The target is a T-RNA-binding domain protein.

Target sequence: MIQEIDELLTSDKIIVGEIIATEKHPDAEKLTICTVNVGQEEPLQIVCGAKNVAPNLKVPVALHGAKLPGGKKIKKGKLRGVLSNGMICAQDELGFERDIEGIWVLDSGMEIGKPVPYKELPREEDAE

Starting antibody Fv, with heavy chain (HC) and light chain (LC) each numbered sequentially: VH: QITLKESGPTLVKPTQTLTLTCTFSGFIFDEETDQLSWIRQPPGKALEWLASIYYDDKTLNNPSLKSRLTVTKDTSKNQVVLTMTNMDPVDTATYYCARSEETPTIKSSLDIWGQGTLVTVSS VL: DIQMTQSPSSLSTSVGDRVTITCRASQDIDDFLAWYQQKPGKAPKLLIYAADDLYSGVASRFSGSGSGTDFTFTISSLQPEDVATYFCQQGLNTPPTFGQGTKLEIK

Modelled complex:
Amino acid sequence: MIQEIDELLTSDKIIVGEIIATEKHPDAEKLTICTVNVGQEEPLQIVCGAKNVAPNLKVPVALHGAKLPGGKKIKKGKLRGVLSNGMICAQDELGFERDIEGIWVLDSGMEIGKPVPYKELPREEDAE
Amino acid sequence: QITLKESGPTLVKPTQTLTLTCTFSGFIFDEETDQLSWIRQPPGKALEWLASIYYDDKTLNNPSLKSRLTVTKDTSKNQVVLTMTNMDPVDTATYYCARSEETPTIKSSLDIWGQGTLVTVSS
Amino acid sequence: DIQMTQSPSSLSTSVGDRVTITCRASQDIDDFLAWYQQKPGKAPKLLIYAADDLYSGVASRFSGSGSGTDFTFTISSLQPEDVATYFCQQGLNTPPTFGQGTKLEIK
Repeated sequence: MIQEIDELLTSDKIIVGEIIATEKHPDAEKLTICTVNVGQEEPLQIVCGAKNVAPNLKVPVALHGAKLPGGKKIKKGKLRGVLSNGMICAQDELGFERDIEGIWVLDSGMEIGKPVPYKELPREEDAE
Repeated sequence: QITLKESGPTLVKPTQTLTLTCTFSGFIFDEETDQLSWIRQPPGKALEWLASIYYDDKTLNNPSLKSRLTVTKDTSKNQVVLTMTNMDPVDTATYYCARSEETPTIKSSLDIWGQGTLVTVSS
Repeated sequence: DIQMTQSPSSLSTSVGDRVTITCRASQDIDDFLAWYQQKPGKAPKLLIYAADDLYSGVASRFSGSGSGTDFTFTISSLQPEDVATYFCQQGLNTPPTFGQGTKLEIK
């Protein structure tokens, strides 16, 4: 479990991204279409259901081909008719205990395109 | 565990309206991407998707049949209902309800199926 | 509508043999393809989703491959309980559509 999480978080497919734009999903009121910079030539379009998505947030991004805890593989998908190229992750989707609702907001100084540094992620639960 | 069960008449006369109910248990139908579908299979033939409904009551209907199909749900009873008008002997088939979710991992595959109910349309 | 064409329509082979079934889409569906097993009188059962991902609880002798328009389903070593009809299905466009099926029998 712990070793699996460490190997996952040093994977070149679970990386730091930055949300650079959001817009409402045309068919589903609670979904947001995010434009995400992952350090590649073009940003990714990712559909997300979390309420805390906003521009300028650093977030963990599971790229196409990423393997999550539990053996789930991330691939390009379609959510209510809109293509989603990857997934913006919450803490529990990466095998950590959830202490915030929604996607995991990372430190603003983290470097886009690098593997998510697991030692810098919050591990302790505080009542928030 | 997740289960789906189809219920309704097994014999219908031509021109009548078919009403089938899918009763589900073991999951909460409350995510934007949760979907229940009706699929039919004529004896010895391929599966044909009929219609789907999302938790927010939005529906998708097979364009070849859309004027004949209505799908509704009653979440308080864990039920999804298919109504199909103007039945014809060619509509004789086993009717299934099935679940999917639109996630990056499953991609709208039908992962849970009911046992099916055979509906015969004849005079 | 996207048409799904399977080959062969039927196949008879021996326990332990490798089985290969192909599915062709009439247009590019990326990897939005599933494979189902259906035994007589029963509902279909999902085996493979997203072209090559094994569904939970499905035996590892089943596999899938392909993207775009050409897809392959494989049973690495046929078992007696694998006698069934197998269907592919595209999930990219509405309506989702199914192949006509491949009936697999043991000699």

None of these binders has been made or assayed, so all structures and outcomes are computed predictions.

## Design 1

The starting antibody is the first template, and applying HC Y55W/E102M/T105Y to it gives a large predicted loss. In the template, HC E102 hydrogen-bonds to the backbone of target R80, while HC Y55 grazes target K30 and HC T105 grazes target K72, K73 and I74. Methionine cannot make a comparable bond, and the larger rings may crowd the interface. The edited antibody cannot be placed reliably on the target, however, so the cause remains open. The template is unchanged.

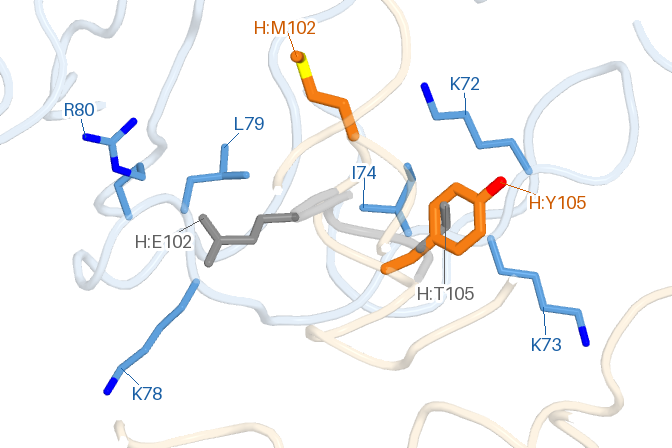
HC T105Y and E102M beside target K72, K73, I74, K78, L79 and R80, with old side chains gray, new ones orange and target residues blue. Throughout, dashed lines are the polar contacts of just the one model drawn; the text counts only contacts that most of the models share.

## Design 2

With HC K58F, the modelled interaction gets weaker. The lysine forms a salt bridge with target D27 and a hydrogen bond to its backbone, although it also lies near the like charge of target R80. Phenylalanine merely rests against D27. The polar bonds appear to be worth more than any relief from repulsion, and the lysine stays.

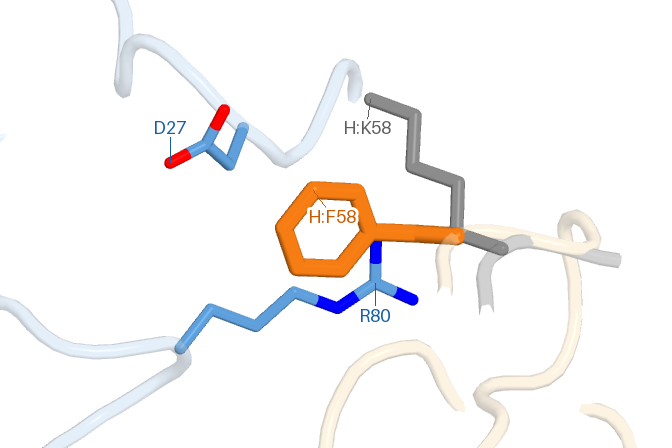
HC K58F with target D27 and R80.

## Design 3

HC T105Q leaves predicted affinity about the same. The threonine, in CDR-H3, only brushes target K72, K73 and I74, whereas the longer glutamine packs against K72. That added contact seems to offer little net benefit, and the edit is not carried forward.

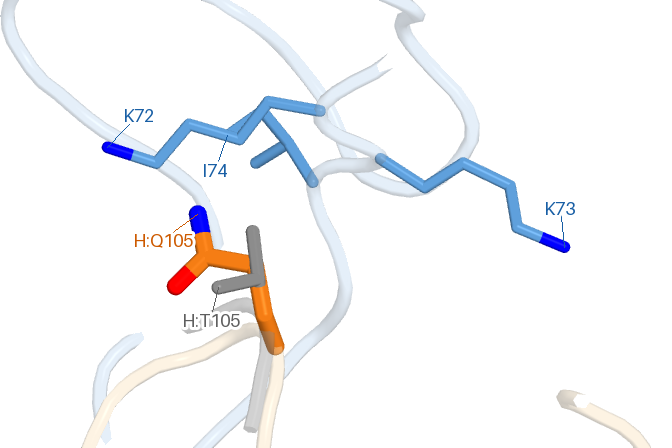
HC T105Q next to target K72, K73 and I74.

## Design 4

The edit HC E32M, in CDR-H1, makes no appreciable difference to the modelled interaction. It removes a salt bridge with target R80 and a hydrogen bond to the backbone of target K30. In exchange, packing on target K30 and L31 extends to A28 and E29, and the residue's own backbone still bonds to R80. Broader packing plausibly offsets the lost polar bonds. The template keeps its glutamate.

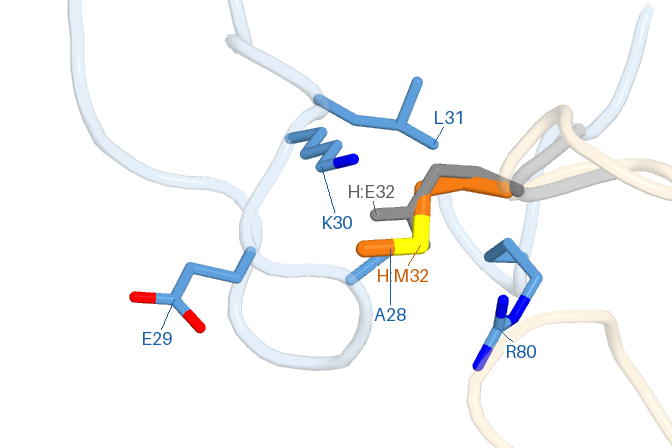
HC E32M among target A28, E29, K30, L31 and R80.

## Design 5

Combining HC T105I/K107Q with LC D53S yields a predicted gain. HC I105 packs against target K72 and I74, which threonine scarcely reaches. HC Q107 preserves the lysine's hydrogen bond to the backbone of target K76 but loses its packing on K75. LC S53 gives up the aspartate's salt bridges with target K73 and K75, and nearby LC F32 trades contact with target K78 for K76.

Isoleucine may suit the hydrocarbon surface it meets, and glutamine removes a positive charge from beside a lysine-rich stretch of the target. Neither effect is isolated, so the gain belongs to the three edits together. This design becomes the template.

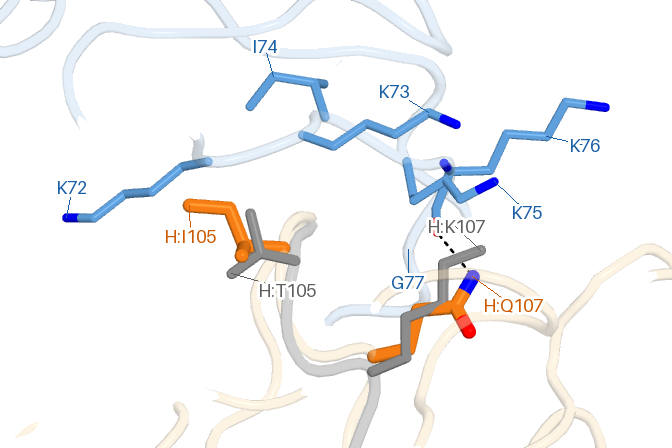
HC T105I/K107Q along target residues K72 to G77.

## Design 6

LC D52Q is expected to reduce affinity. The aspartate, in CDR-L2, forms salt bridges with both target K73 and K75, while glutamine makes only glancing contact with K75. New packing between LC L92 and target K78 apparently fails to compensate. With the neighbouring acid at LC position 53 already gone, this charge may matter especially, and the template retains it.

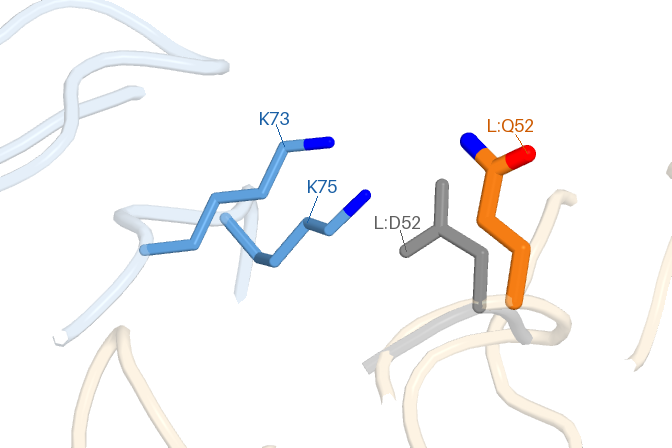
LC D52Q facing target K73 and K75.

## Design 7

The modelled interaction gets stronger with HC T103S. Threonine and serine at this CDR-H3 position both make only marginal contact with target G77 and L79, so the local contacts do not explain the result. Elsewhere, LC F32 regains its packing on target K78, which could mean that removing a methyl group lets the loops settle differently. The edit joins the template.

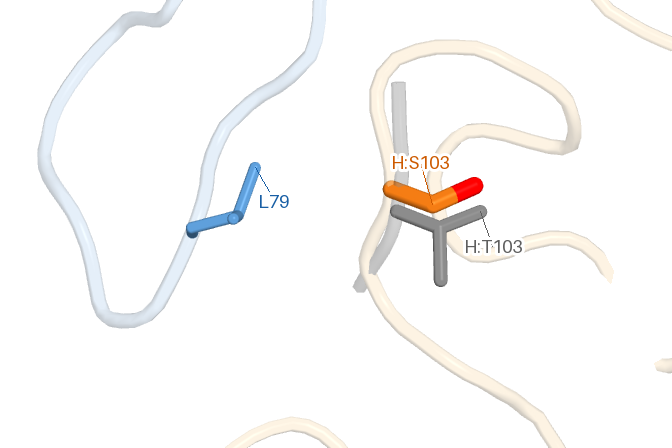
HC T103S near target L79.

## Design 8

HC D56K together with LC F32Y/A50G produces a large predicted loss. In the template, HC D56 pairs with the charge of target R80, LC F32 lies against target K76, G77, K78 and L83, and LC A50 packs against target K75. The edits reverse a charge beside an arginine, add a hydroxyl to a well-packed ring and remove a methyl group. Any of these could be harmful, but no dependable model of the complex emerges to distinguish them. None is kept.

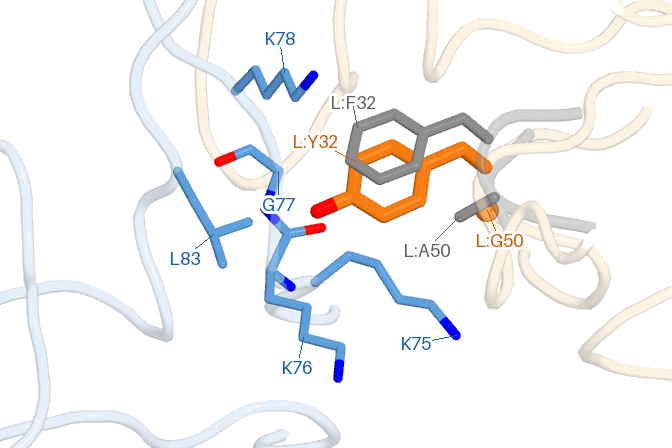
LC F32Y/A50G with target K75, K76, G77, K78 and L83.

## Design 9

LC D31E, in CDR-L1, is expected to enhance affinity. Aspartate here makes a salt bridge with target K75. Glutamate keeps that bridge, adds hydrogen bonds to target H64 and the backbone of K76, and packs against all three residues. The extra methylene seems to bring the same charge within reach of more partners.

Other contacts adjust as well. LC D30 now packs against target K76, while HC E32 exchanges its contact with target L31 and its R80 salt bridge for packing on target E29 and a hydrogen bond to that residue's backbone. This design is the new template.

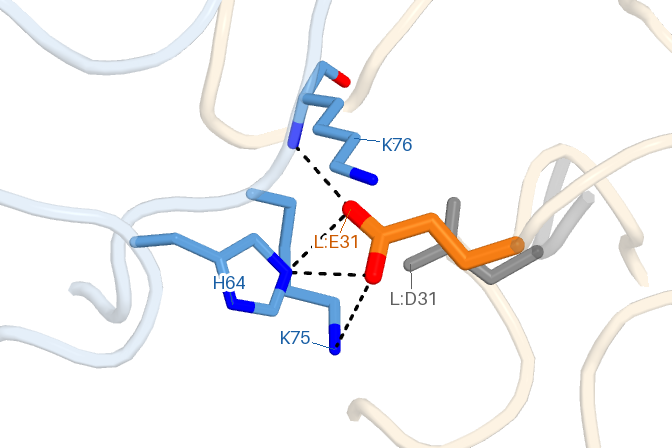
LC D31E beside target H64, K75 and K76.

## Design 10

With HC Q35A/K58F/I105T, the modelled interaction gets much weaker. HC position 35 has no persistent target contact before or after. HC F58 packs against target D27 and R80 but forfeits the D27 salt bridge, as in Design 2. HC T105 still packs against target K72 and I74 and even hydrogen-bonds to K72, yet its neighbour HC P104 loses both its backbone bond to target K75 and its contact with M87. HC T33 also separates from target L79. K58F probably contributes, though the shares of the three edits are unknown. The template stands.

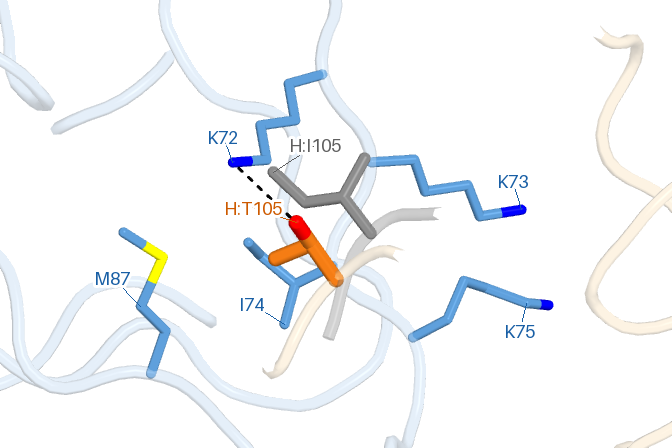
HC I105T with target K72, K73, I74, K75 and M87.

## Design 11

A predicted loss follows from HC S108G. Neither residue at this CDR-H3 position holds a steady contact with the target, but LC E31 loses its packing on target H64 and K76 and its bond to the K76 backbone. Glycine may make the loop more flexible and so disturb the adjoining light chain. The serine is retained.

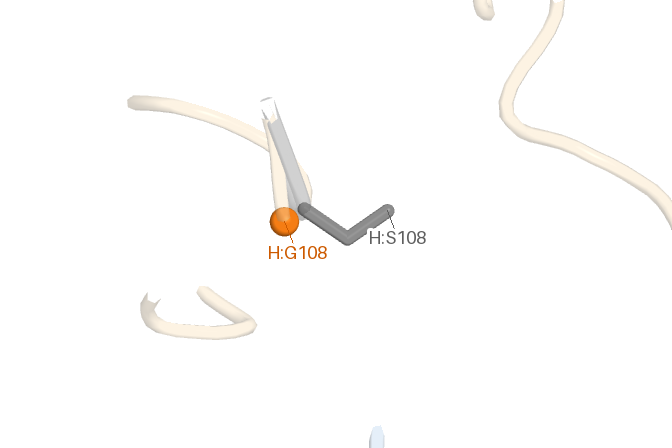
HC S108G, with no target residue near enough to be drawn.

## Design 12

HC Y54E is expected to reduce affinity sharply. The tyrosine, in CDR-H2, packs against target R80, and glutamate keeps that contact while adding a salt bridge. HC E32 also recovers its own R80 bridge and shifts its packing from target E29 to L31. These contacts alone do not account for the loss. One possibility is that a flat ring supports the arginine better than another acid does, given that HC D56 already supplies a countercharge. The edit is discarded.

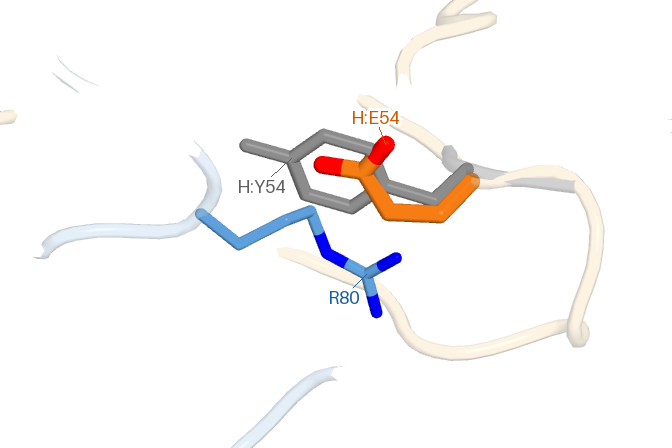
HC Y54E against target R80.

## Design 13

At the same position, HC Y54M also gives a large predicted loss. Methionine still packs against target R80, HC E32 rearranges as in Design 12, and HC Y55 gains a hydrogen bond to target K30. Since both a charged and a nonpolar replacement fare badly, the likely missing feature is tyrosine's rigid aromatic ring. Tyrosine remains in the template.

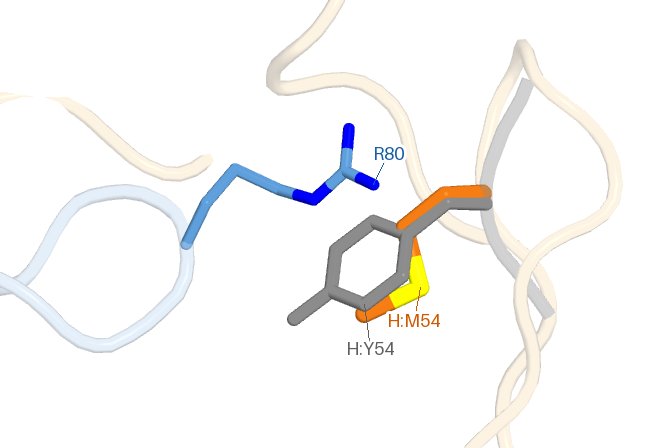
HC Y54M against target R80.

## Design 14

LC D52I makes the modelled interaction much weaker. The salt bridges with target K73 and K75 disappear, and isoleucine hardly reaches K75. In addition, LC D30 loses its packing on target K76, and HC E32 lets go of target E29. As with glutamine in Design 6, a neutral side chain seems unable to replace the acid between these lysines. The template is unchanged.

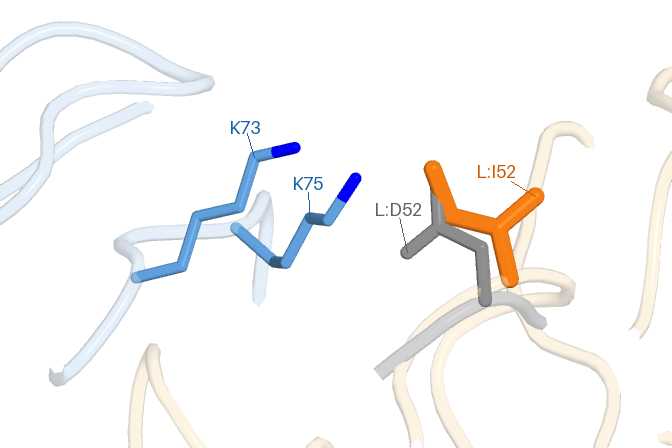
LC D52I facing target K73 and K75.

## Design 15

For LC S53K, the predicted loss is large. The small serine only skims target K73 and K75, whereas lysine presses against K75 and brings two positive charges together. The same contacts of LC D30 and HC E32 are lost as in Design 14. Repulsion is the likely cause, since the position accommodates aspartate and serine in earlier designs. Serine stays.

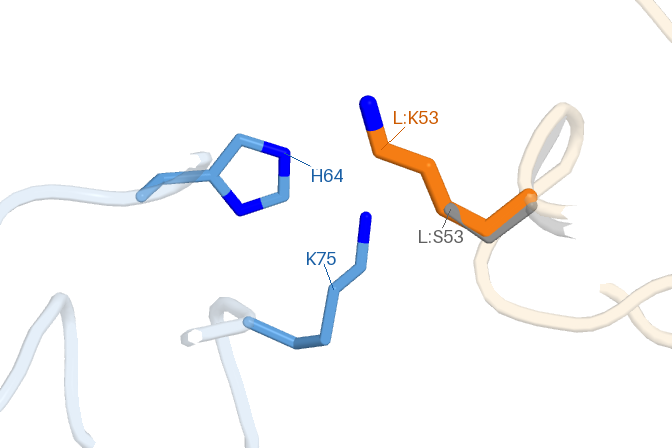
LC S53K near target H64 and K75, with the old binder overlaid on the new pose.

## Design 16

LC E31M/D52G/L92T is expected to reduce affinity greatly. LC M31 preserves the packing on target H64, K75 and K76 but none of glutamate's polar bonds. LC G52 loses the bridges to target K73 and K75, and LC T92 lacks the backbone hydrogen bond that leucine makes to target K78. Packing of LC D30 on target K76 and of LC F32 on target L83 also lapses. Removing two acids from beside the lysines probably matters, although no edit is tested alone. All three are dropped.

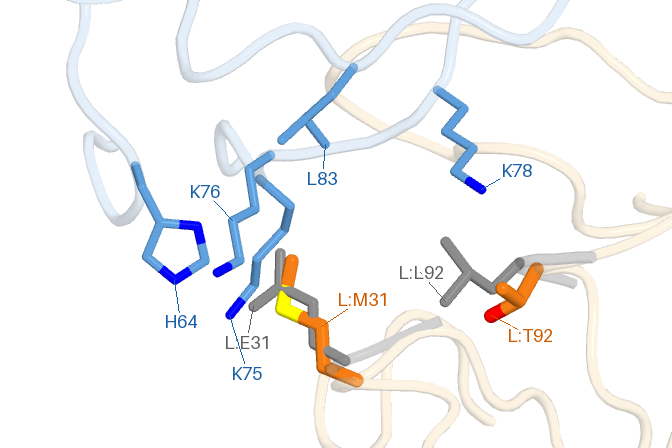
LC E31M/L92T with target H64, K75, K76, K78 and L83.

## What the target wants

The best design overall is Design 9, which carries HC T103S/T105I/K107Q and LC D31E/D53S. It shows a large predicted gain over the starting antibody, and its interface is modelled with confidence.

Final sequence: VH: QITLKESGPTLVKPTQTLTLTCTFSGFIFDEETDQLSWIRQPPGKALEWLASIYYDDKTLNNPSLKSRLTVTKDTSKNQVVLTMTNMDPVDTATYYCARSEESPIIQSSLDIWGQGTLVTVSS VL: DIQMTQSPSSLSTSVGDRVTITCRASQDIDEFLAWYQQKPGKAPKLLIYAADSLYSGVASRFSGSGSGTDFTFTISSLQPEDVATYFCQQGLNTPPTFGQGTKLEIK

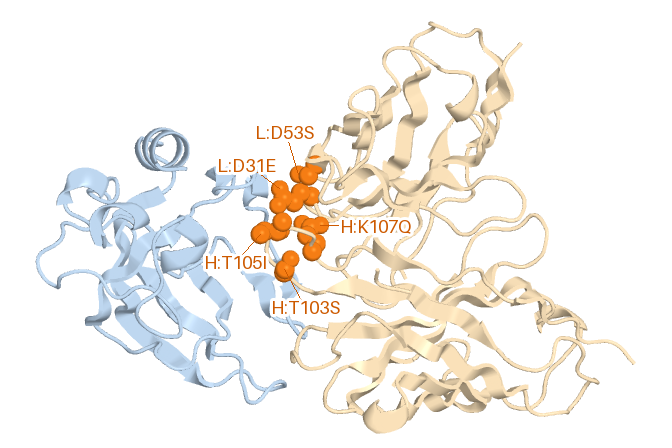
The whole final complex, with the target pale blue, the binder pale orange and side chains that differ from the start as orange spheres.

The predictions favor light-chain acids facing target K73, K75 and K76. LC position 52 needs its negative charge, position 31 benefits from the reach of glutamate, and D30 pairs with target K76. LC F32 and A50 and the backbone of L92 hold the same stretch. Beside them, the favored CDR-H3 has serine at HC positions 103 and 108, with P104 bonded to the backbone of target K75. Hydrophobic HC I105, neutral HC Q107 and small LC S53 are supported as a set.

Around target R80, the predictions favor an aromatic ring at HC position 54, accompanied by the acids D56 and E102, whose individual worth is untested. HC K58 supplies a useful positive charge opposite target D27, while HC position 32 tolerates either glutamate or methionine.

The changes to avoid are a positive charge beside target K75, a neutral residue at LC position 52, a flexible chain in place of HC Y54, and glycine at HC position 108. An added contact or salt bridge does not by itself ensure a predicted gain, because the side chain it replaces may fit the site better.